Biochemist: How does a small helical protein grip a surface where carboxylates and arginines lie among prolines and other small nonpolar patches? Charged groups give up water reluctantly, so a binder has to offer them partners while covering the hydrocarbon between them. Our target is a redoxin domain-containing protein from Bacteroidota.

Its sequence is: MNTQQKAIPKSQAPALEVKLLNGDTWSLKKQNPDFFTMVIFYRGLHCPLFKKYLEKLNEIQGDLEFKGVNVIAISMDPEVRARKSKMDWNIENVNLGCEMDAETAAKWGLYLSESISPSETPLFSEPGLFLVKPDNELYYANVSSNPWGRPFLPSFVQLMDFLKSSNYPARGEVVQL

The starting minibinder, 77 residues long, is: MDVYVKQFIQALKELEGKSAEDVIRYLSFAYNNAVKYGKPTDPMVKKAIEAAKAGIEYAEKHGDAKKALELARKALQ

The two are predicted to dock like this:
Amino acid sequence: MNTQQKAIPKSQAPALEVKLLNGDTWSLKKQNPDFFTMVIFYRGLHCPLFKKYLEKLNEIQGDLEFKGVNVIAISMDPEVRARKSKMDWNIENVNLGCEMDAETAAKWGLYLSESISPSETPLFSEPGLFLVKPDNELYYANVSSNPWGRPFLPSFVQLMDFLKSSNYPARGEVVQL
Amino acid sequence: MDVYVKQFIQALKELEGKSAEDVIRYLSFAYNNAVKYGKPTDPMVKKAIEAAKAGIEYAEKHGDAKKALELARKALQ
Repeated sequence: MNTQQKAIPKSQAPALEVKLLNGDTWSLKKQNPDFFTMVIFYRGLHCPLFKKYLEKLNEIQGDLEFKGVNVIAISMDPEVRARKSKMDWNIENVNLGCEMDAETAAKWGLYLSESISPSETPLFSEPGLFLVKPDNELYYANVSSNPWGRPFLPSFVQLMDFLKSSNYPARGEVVQL
Repeated sequence: MDVYVKQFIQALKELEGKSAEDVIRYLSFAYNNAVKYGKPTDPMVKKAIEAAKAGIEYAEKHGDAKKALELARKALQ
């Protein structure tokens, strides 16, 4: 009870509500995927490494959906920047959430960075990738303080069949030693 | 400079040539963040909040993005 643990596997996912580009609010807790909701936290329009990463997601999102995995990519970007990413990056199939606030990013254990160049927003989150079960239990967590070394998305397509057939449990659940 | 003041200033630059709807949405984003997370003792944070509010209200009432941004910039000074 007295620990301020971040988003930990086997625990309930923190609250996550973000703005979609059509103006609707997307809520993680209201999602009902057949297997997982995959939440990708990306840095924002300024990062060309995420341009390439989300282009790959756009190519394989149908394969993930076929395996029961619904995907959203979320940033702290204002809607105007997120809309520009959608248009300029040719990621029509990717569902984008925007305007995630700093409190939410902190609850998910994301690192935050201040800008070091004019192209960056003044404050933004560094990468994260999570798998969340339909009952809101966290299954997988990957958080990084930098834009490189991100999980390889095509591997998740192949992994889903194994996870289903083996009923492999979430790992990384120990929060206090 | 407080990062939420920087965020507001960046919004003003990026909104040049944008619609009144874009002005309302982006300045509301900057306003909400400054109110919630900006240092309350920083006089520039207070100015940014008032500037964003002025821009939002003008854009809502008149639909004139260019004038709304002019008012927001003036209020920041």

Structural biologist: All the structures and binding outcomes here come from computation, and none from measurement. The starting binder meets the target with helices 1 and 2. Each step makes a change or two in the parent, meaning the best design so far.

Biochemist: What comes of E14A, in helix 1?

Structural biologist: It is predicted to impair binding severely. In the parent, binder E14 forms a salt bridge with target R81. Alanine has neither the charge nor the reach for that, and the variant has no reliable placement on the target. I infer that the ion pair helps anchor helix 1, and E14 stays.

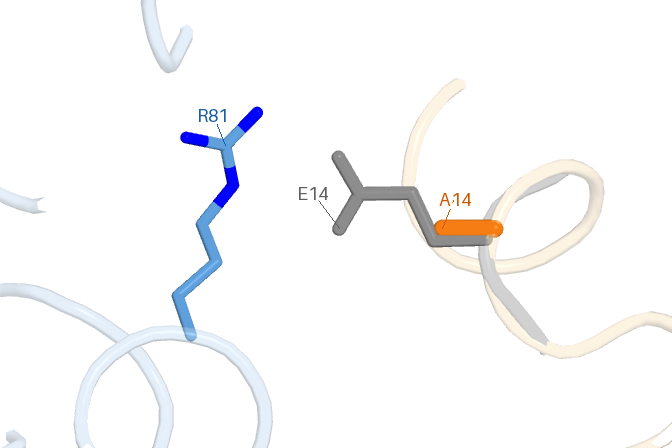
E14A is overlaid on the parent's pose near target R81, with the old side chain gray, the new one orange and the target's residues blue. Dashes in these pictures mark polar contacts in a single prediction; the discussion ignores those that don't recur across predictions.

Biochemist: And F29V, in helix 2?

Structural biologist: The calculation strongly disfavors it. The binder's F29 ring rests against target P78 and E99, whereas with valine the binding mode becomes uncertain. Aromatic faces pair well with proline rings, and a short, branched side chain probably cannot span the same gap.

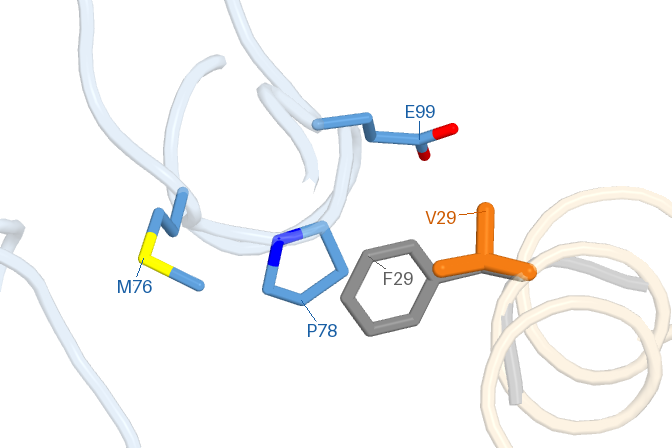
F29V is laid onto the parent's pose beside target M76, P78 and E99.

Biochemist: How does K61E, a charge reversal in helix 3, fare?

Structural biologist: It is far inferior by the score. Binder K61 has no lasting contact with the target, yet the variant fails to dock convincingly. Extra negative charge might be unwelcome near an acidic site, but the contacts don't explain this result.

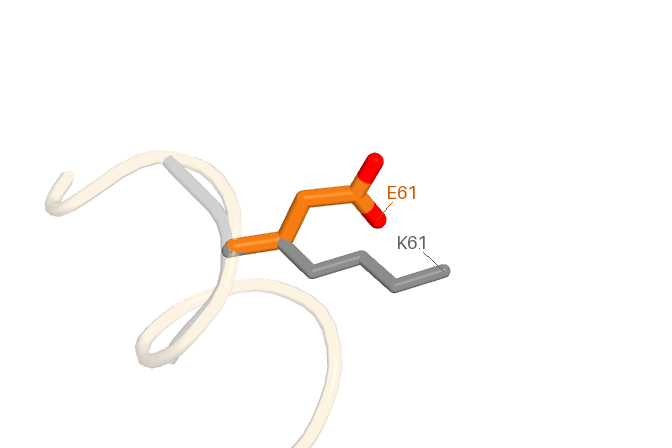
K61E is shown on the parent's pose, with no target residue near enough to draw.

Biochemist: What about N32D, in helix 2?

Structural biologist: That is expected to reduce affinity greatly. Binder N32 has no steady partner on the target, and with aspartate no dependable complex emerges. The two side chains are nearly the same shape, which makes the new charge a suspect, though no specific contact confirms it. The starting design remains the parent.

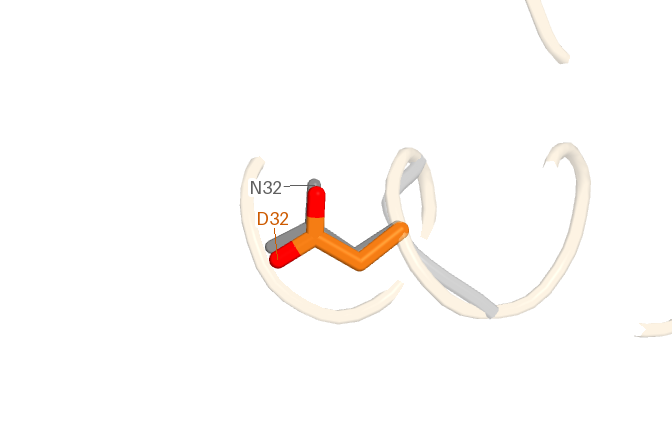
N32D is superimposed on the parent's pose, with no target residue within drawing range.

Biochemist: What happens with K6R/S28K, in helices 1 and 2 respectively?

Structural biologist: The pair is predicted to improve binding, and both are carried forward. Binder K6 lies against target P122. Arginine keeps that contact and adds a salt bridge to target E114 and a hydrogen bond to S115, as suits a broad guanidinium group with several donors.

Neither serine nor lysine at binder position 28 engages the target steadily, and binder Y37 loses its packing against target D101. Arginine looks the likelier contributor, but neither change appears alone, so the credit belongs to the pair.

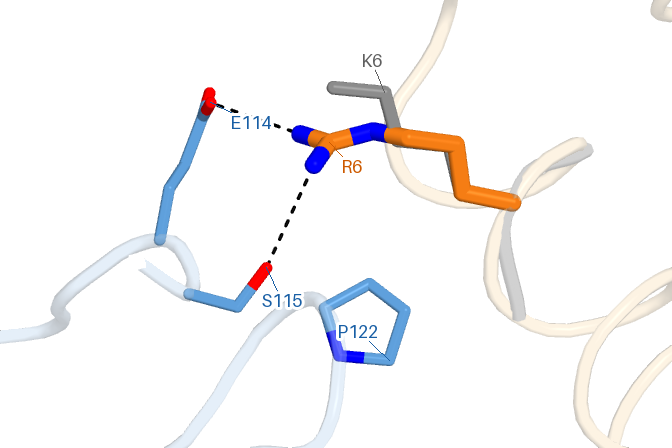
K6R is shown with target E114, S115 and P122.

Biochemist: On that new parent, what does V3A do, near the start of helix 1?

Structural biologist: It is heavily disfavored by the calculation. Binder V3 nestles against target E114, P122 and L123, while alanine only grazes P122. Removing two methyl groups probably leaves this patch underfilled.

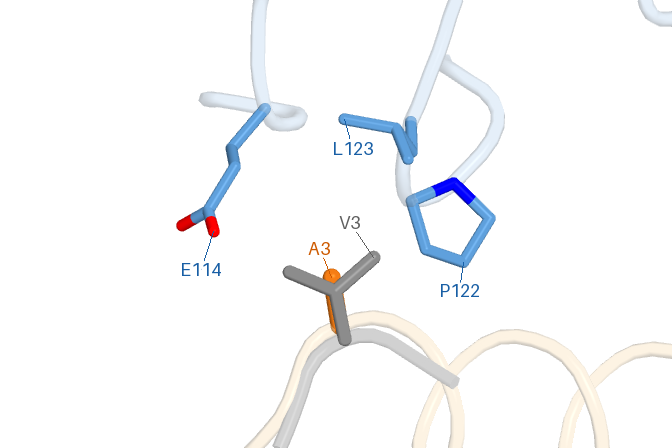
V3A is shown against target E114, P122 and L123.

Biochemist: And V3I, at the same position?

Structural biologist: That is expected to enhance affinity, and it joins the parent. Isoleucine meets the same target residues, E114, P122 and L123. Taken with alanine, this suggests that a little more hydrocarbon fills the patch better. Elsewhere, binder R25 comes near the like-charged target K19, apparently without cancelling the gain.

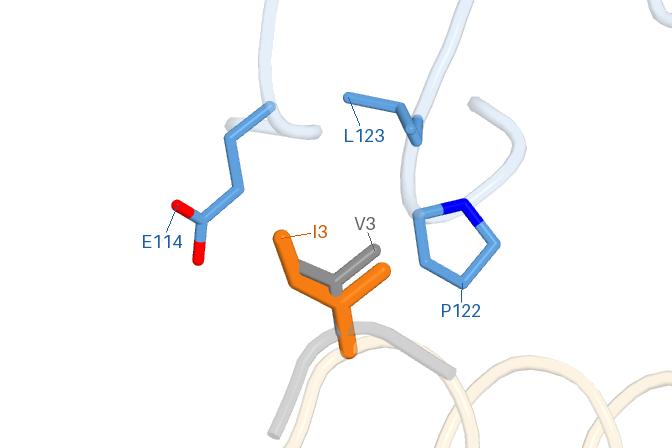
V3I appears beside target E114, P122 and L123.

Biochemist: What is the outcome of K18L, in the loop after helix 1?

Structural biologist: It is superior by the score and is kept. Binder K18 only brushes target V80, whereas leucine settles against it. A nonpolar side chain can plausibly cover that valine without the cost of drawing a charge out of water.

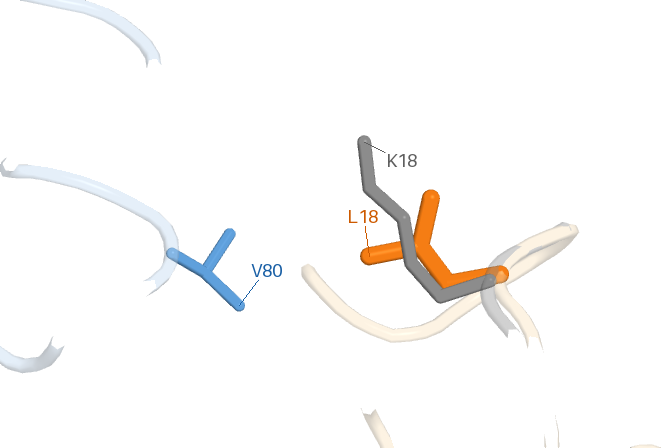
K18L is shown next to target V80.

Biochemist: How about Q10M/Y26F, one in each of the first two helices?

Structural biologist: Together they are predicted to impair binding sharply. Binder Q10 hydrogen-bonds to the backbone of target E120 and leans on T121, while binder Y26 covers target P78 and V80. The variant has no trustworthy pose. Methionine cannot donate that hydrogen bond, and phenylalanine keeps the ring but drops the hydroxyl. Either loss could be responsible.

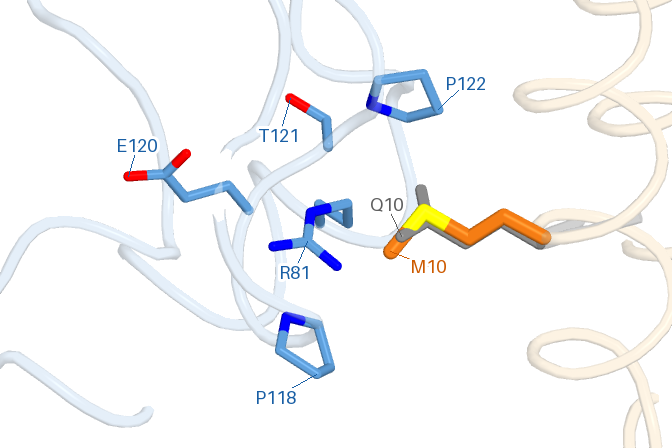
Q10M is shown among target R81, P118, E120, T121 and P122.

Biochemist: What does Y26L do by itself?

Structural biologist: By the score, it is far inferior. The tyrosine ring over target P78 and V80 is gone, and the binder's placement becomes unreliable. Leucine is nonpolar too, so I infer that this patch needs something more, perhaps a broad, flat ring.

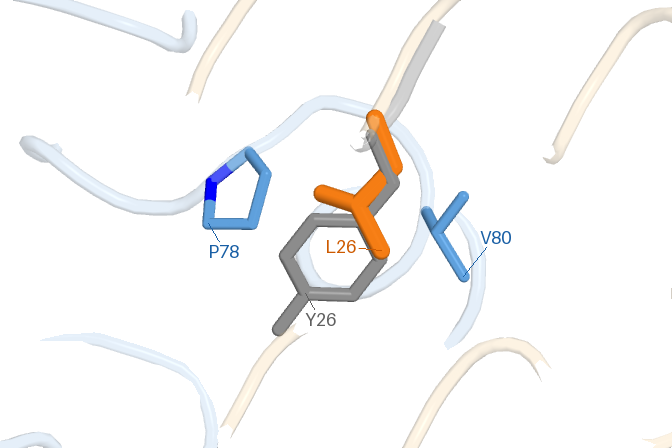
Y26L is shown with target P78 and V80.

Biochemist: And Q10E/R25N, again spanning helices 1 and 2?

Structural biologist: This step is expected to reduce affinity greatly, and it yields no convincing complex. Glutamate lacks the amide donor that binder Q10 can offer the backbone of target E120. Asparagine gives up binder R25's salt bridge to target E79, although it also removes a positive charge near target R83. Both changes make the binder more negative, and their effects can't be separated.

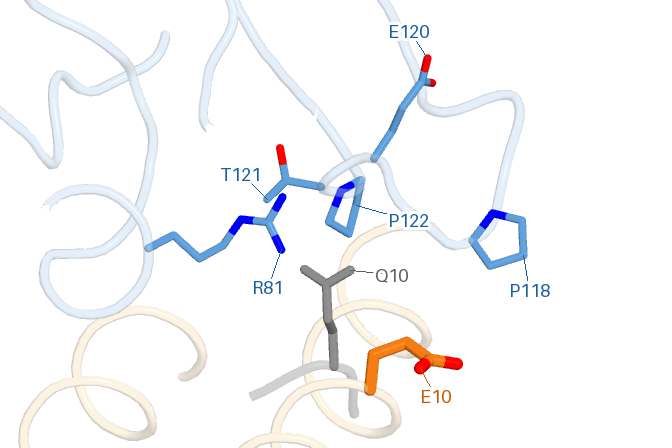
Q10E appears with target R81, P118, E120, T121 and P122.

Biochemist: How does Q10N fare alone?

Structural biologist: The calculation strongly disfavors it. Asparagine retains the amide but is one methylene shorter, and the binder no longer finds a well-defined pose. Glutamine's reach to the target's E120 backbone and T121 seems to matter, perhaps because a backbone cannot easily move to meet a shorter partner.

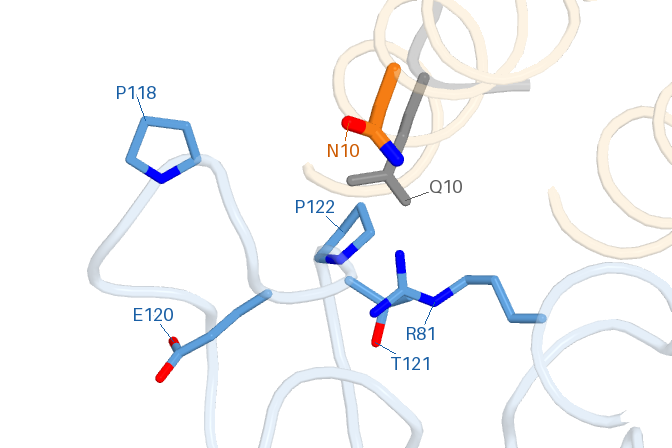
Q10N is drawn near target R81, P118, E120, T121 and P122.

Biochemist: What about F8V, in helix 1?

Structural biologist: It is favored by the calculation and becomes part of the parent. Neither residue at binder position 8 makes steady contact with the target, so the interface offers no explanation. An effect on how the binder's own helices sit is possible, but that is a guess.

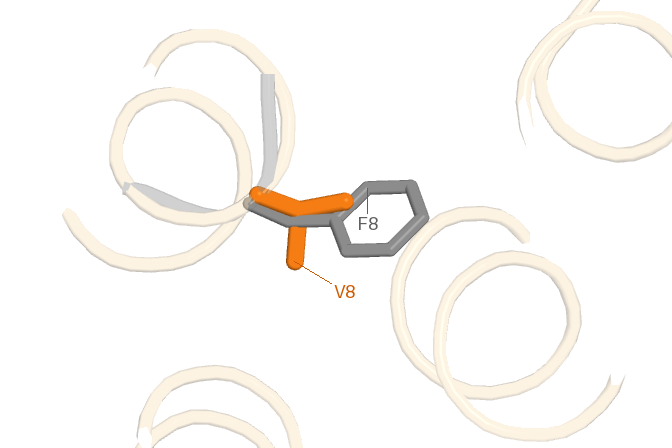
F8V is shown with no target residue close enough to include.

Biochemist: Back in the loop, what does L18I do?

Structural biologist: It is predicted to impair binding severely. Binder L18 rests on target V80, but isoleucine holds no lasting contact there. The two are isomers, so shape is the likely cause: branching next to the backbone may misdirect the side chain or alter the loop.

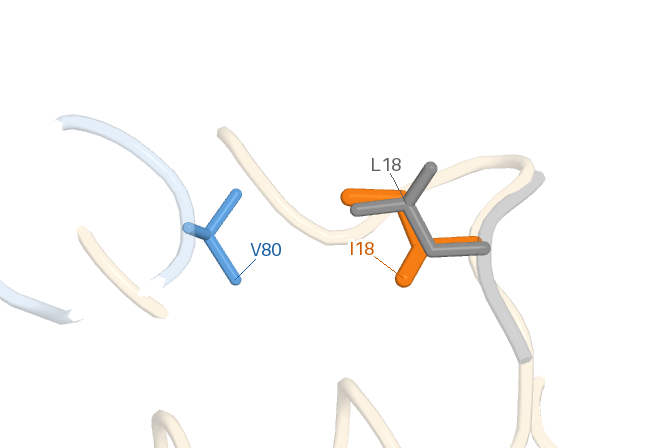
L18I is shown beside target V80.

Biochemist: And R25H, in helix 2?

Structural biologist: It is about level by the score, so the parent keeps arginine. Binder R25 pairs with target E79 but also sits near the positive R83, while histidine only skims target K19 and E79. Losing an attraction and a repulsion together may roughly balance out.

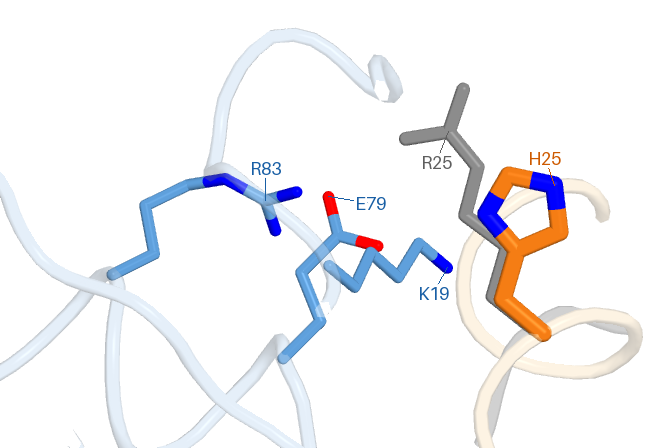
R25H is shown with target K19, E79 and R83.

Biochemist: What follows from Y4K, in helix 1?

Structural biologist: Affinity is expected to fall steeply. In this parent, binder Y4 makes only glancing contact with target L123, yet the lysine variant cannot be placed with confidence. So small a contact hardly explains the result. The ring may support the binder's own structure, or a charge may be poorly tolerated beside that leucine.

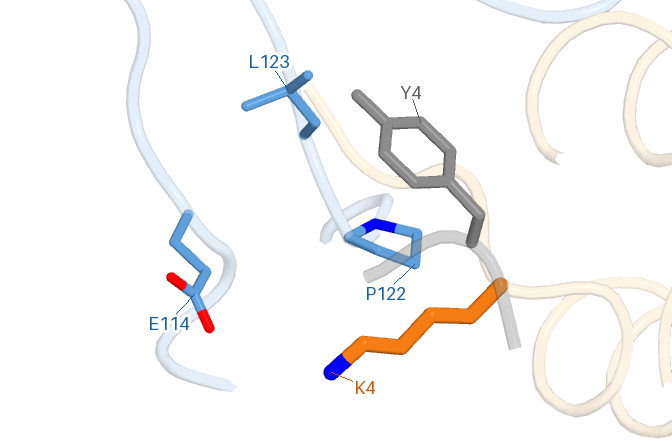
Y4K is overlaid on the parent's pose near target E114, P122 and L123.

Biochemist: How does K36Q, in helix 2, turn out?

Structural biologist: It is inferior by the score, a clear loss though not a drastic one. Binder K36 forms salt bridges with target D101 and E103, and glutamine scarcely reaches either. A neutral amide is presumably a poor substitute for a cation beside two carboxylates, and lysine stays.

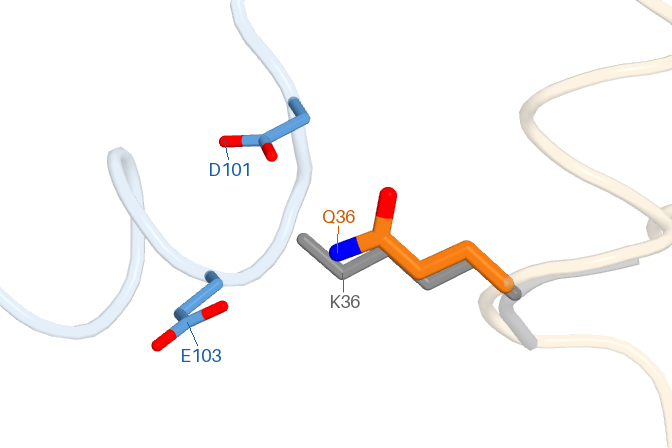
K36Q is shown with target D101 and E103.

Biochemist: Which design is the best overall?

Structural biologist: The one carrying V3I/K6R/F8V/K18L/S28K, which is far superior to the start by the score and has a confidently predicted interface.

Its sequence is: MDIYVRQVIQALKELEGLSAEDVIRYLKFAYNNAVKYGKPTDPMVKKAIEAAKAGIEYAEKHGDAKKALELARKALQ

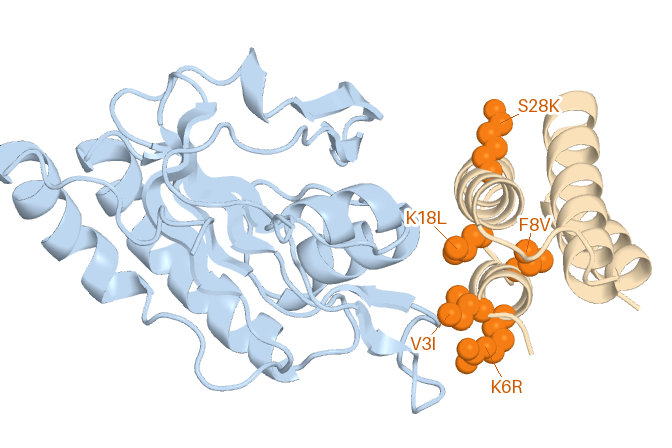
The whole final complex has the target in pale blue and the binder in pale orange, with side chains that differ from the start as orange spheres.

Biochemist: So what does this target want from a binder?

Structural biologist: The predictions favor well-fitted nonpolar side chains on two patches. Binder I3 covers target P122 and L123 alongside E114. Around target P78 and V80, the preference is for leucine at binder position 18 and the aromatic rings of Y26 and F29.

They also favor matched polar partners. In helix 1, binder E14 pairs with target R81, and binder Q10 reaches the target's E120 backbone. Binder R6 engages target E114 and S115, though it is favored only in company with S28K. In helix 2, binder K36 bridges target D101 and E103. Binder Y37 hydrogen-bonds to those same residues, but no step tests it. Position 25 accepts arginine or histidine.

The predictions argue against shortening the side chains at binder positions 3, 10, 26 and 29, moving the branch at 18, or neutralizing 14 or 36. They also favor keeping Y4, choosing valine at 8 and avoiding new acids at 32 and 61, although direct contacts do little to explain those preferences.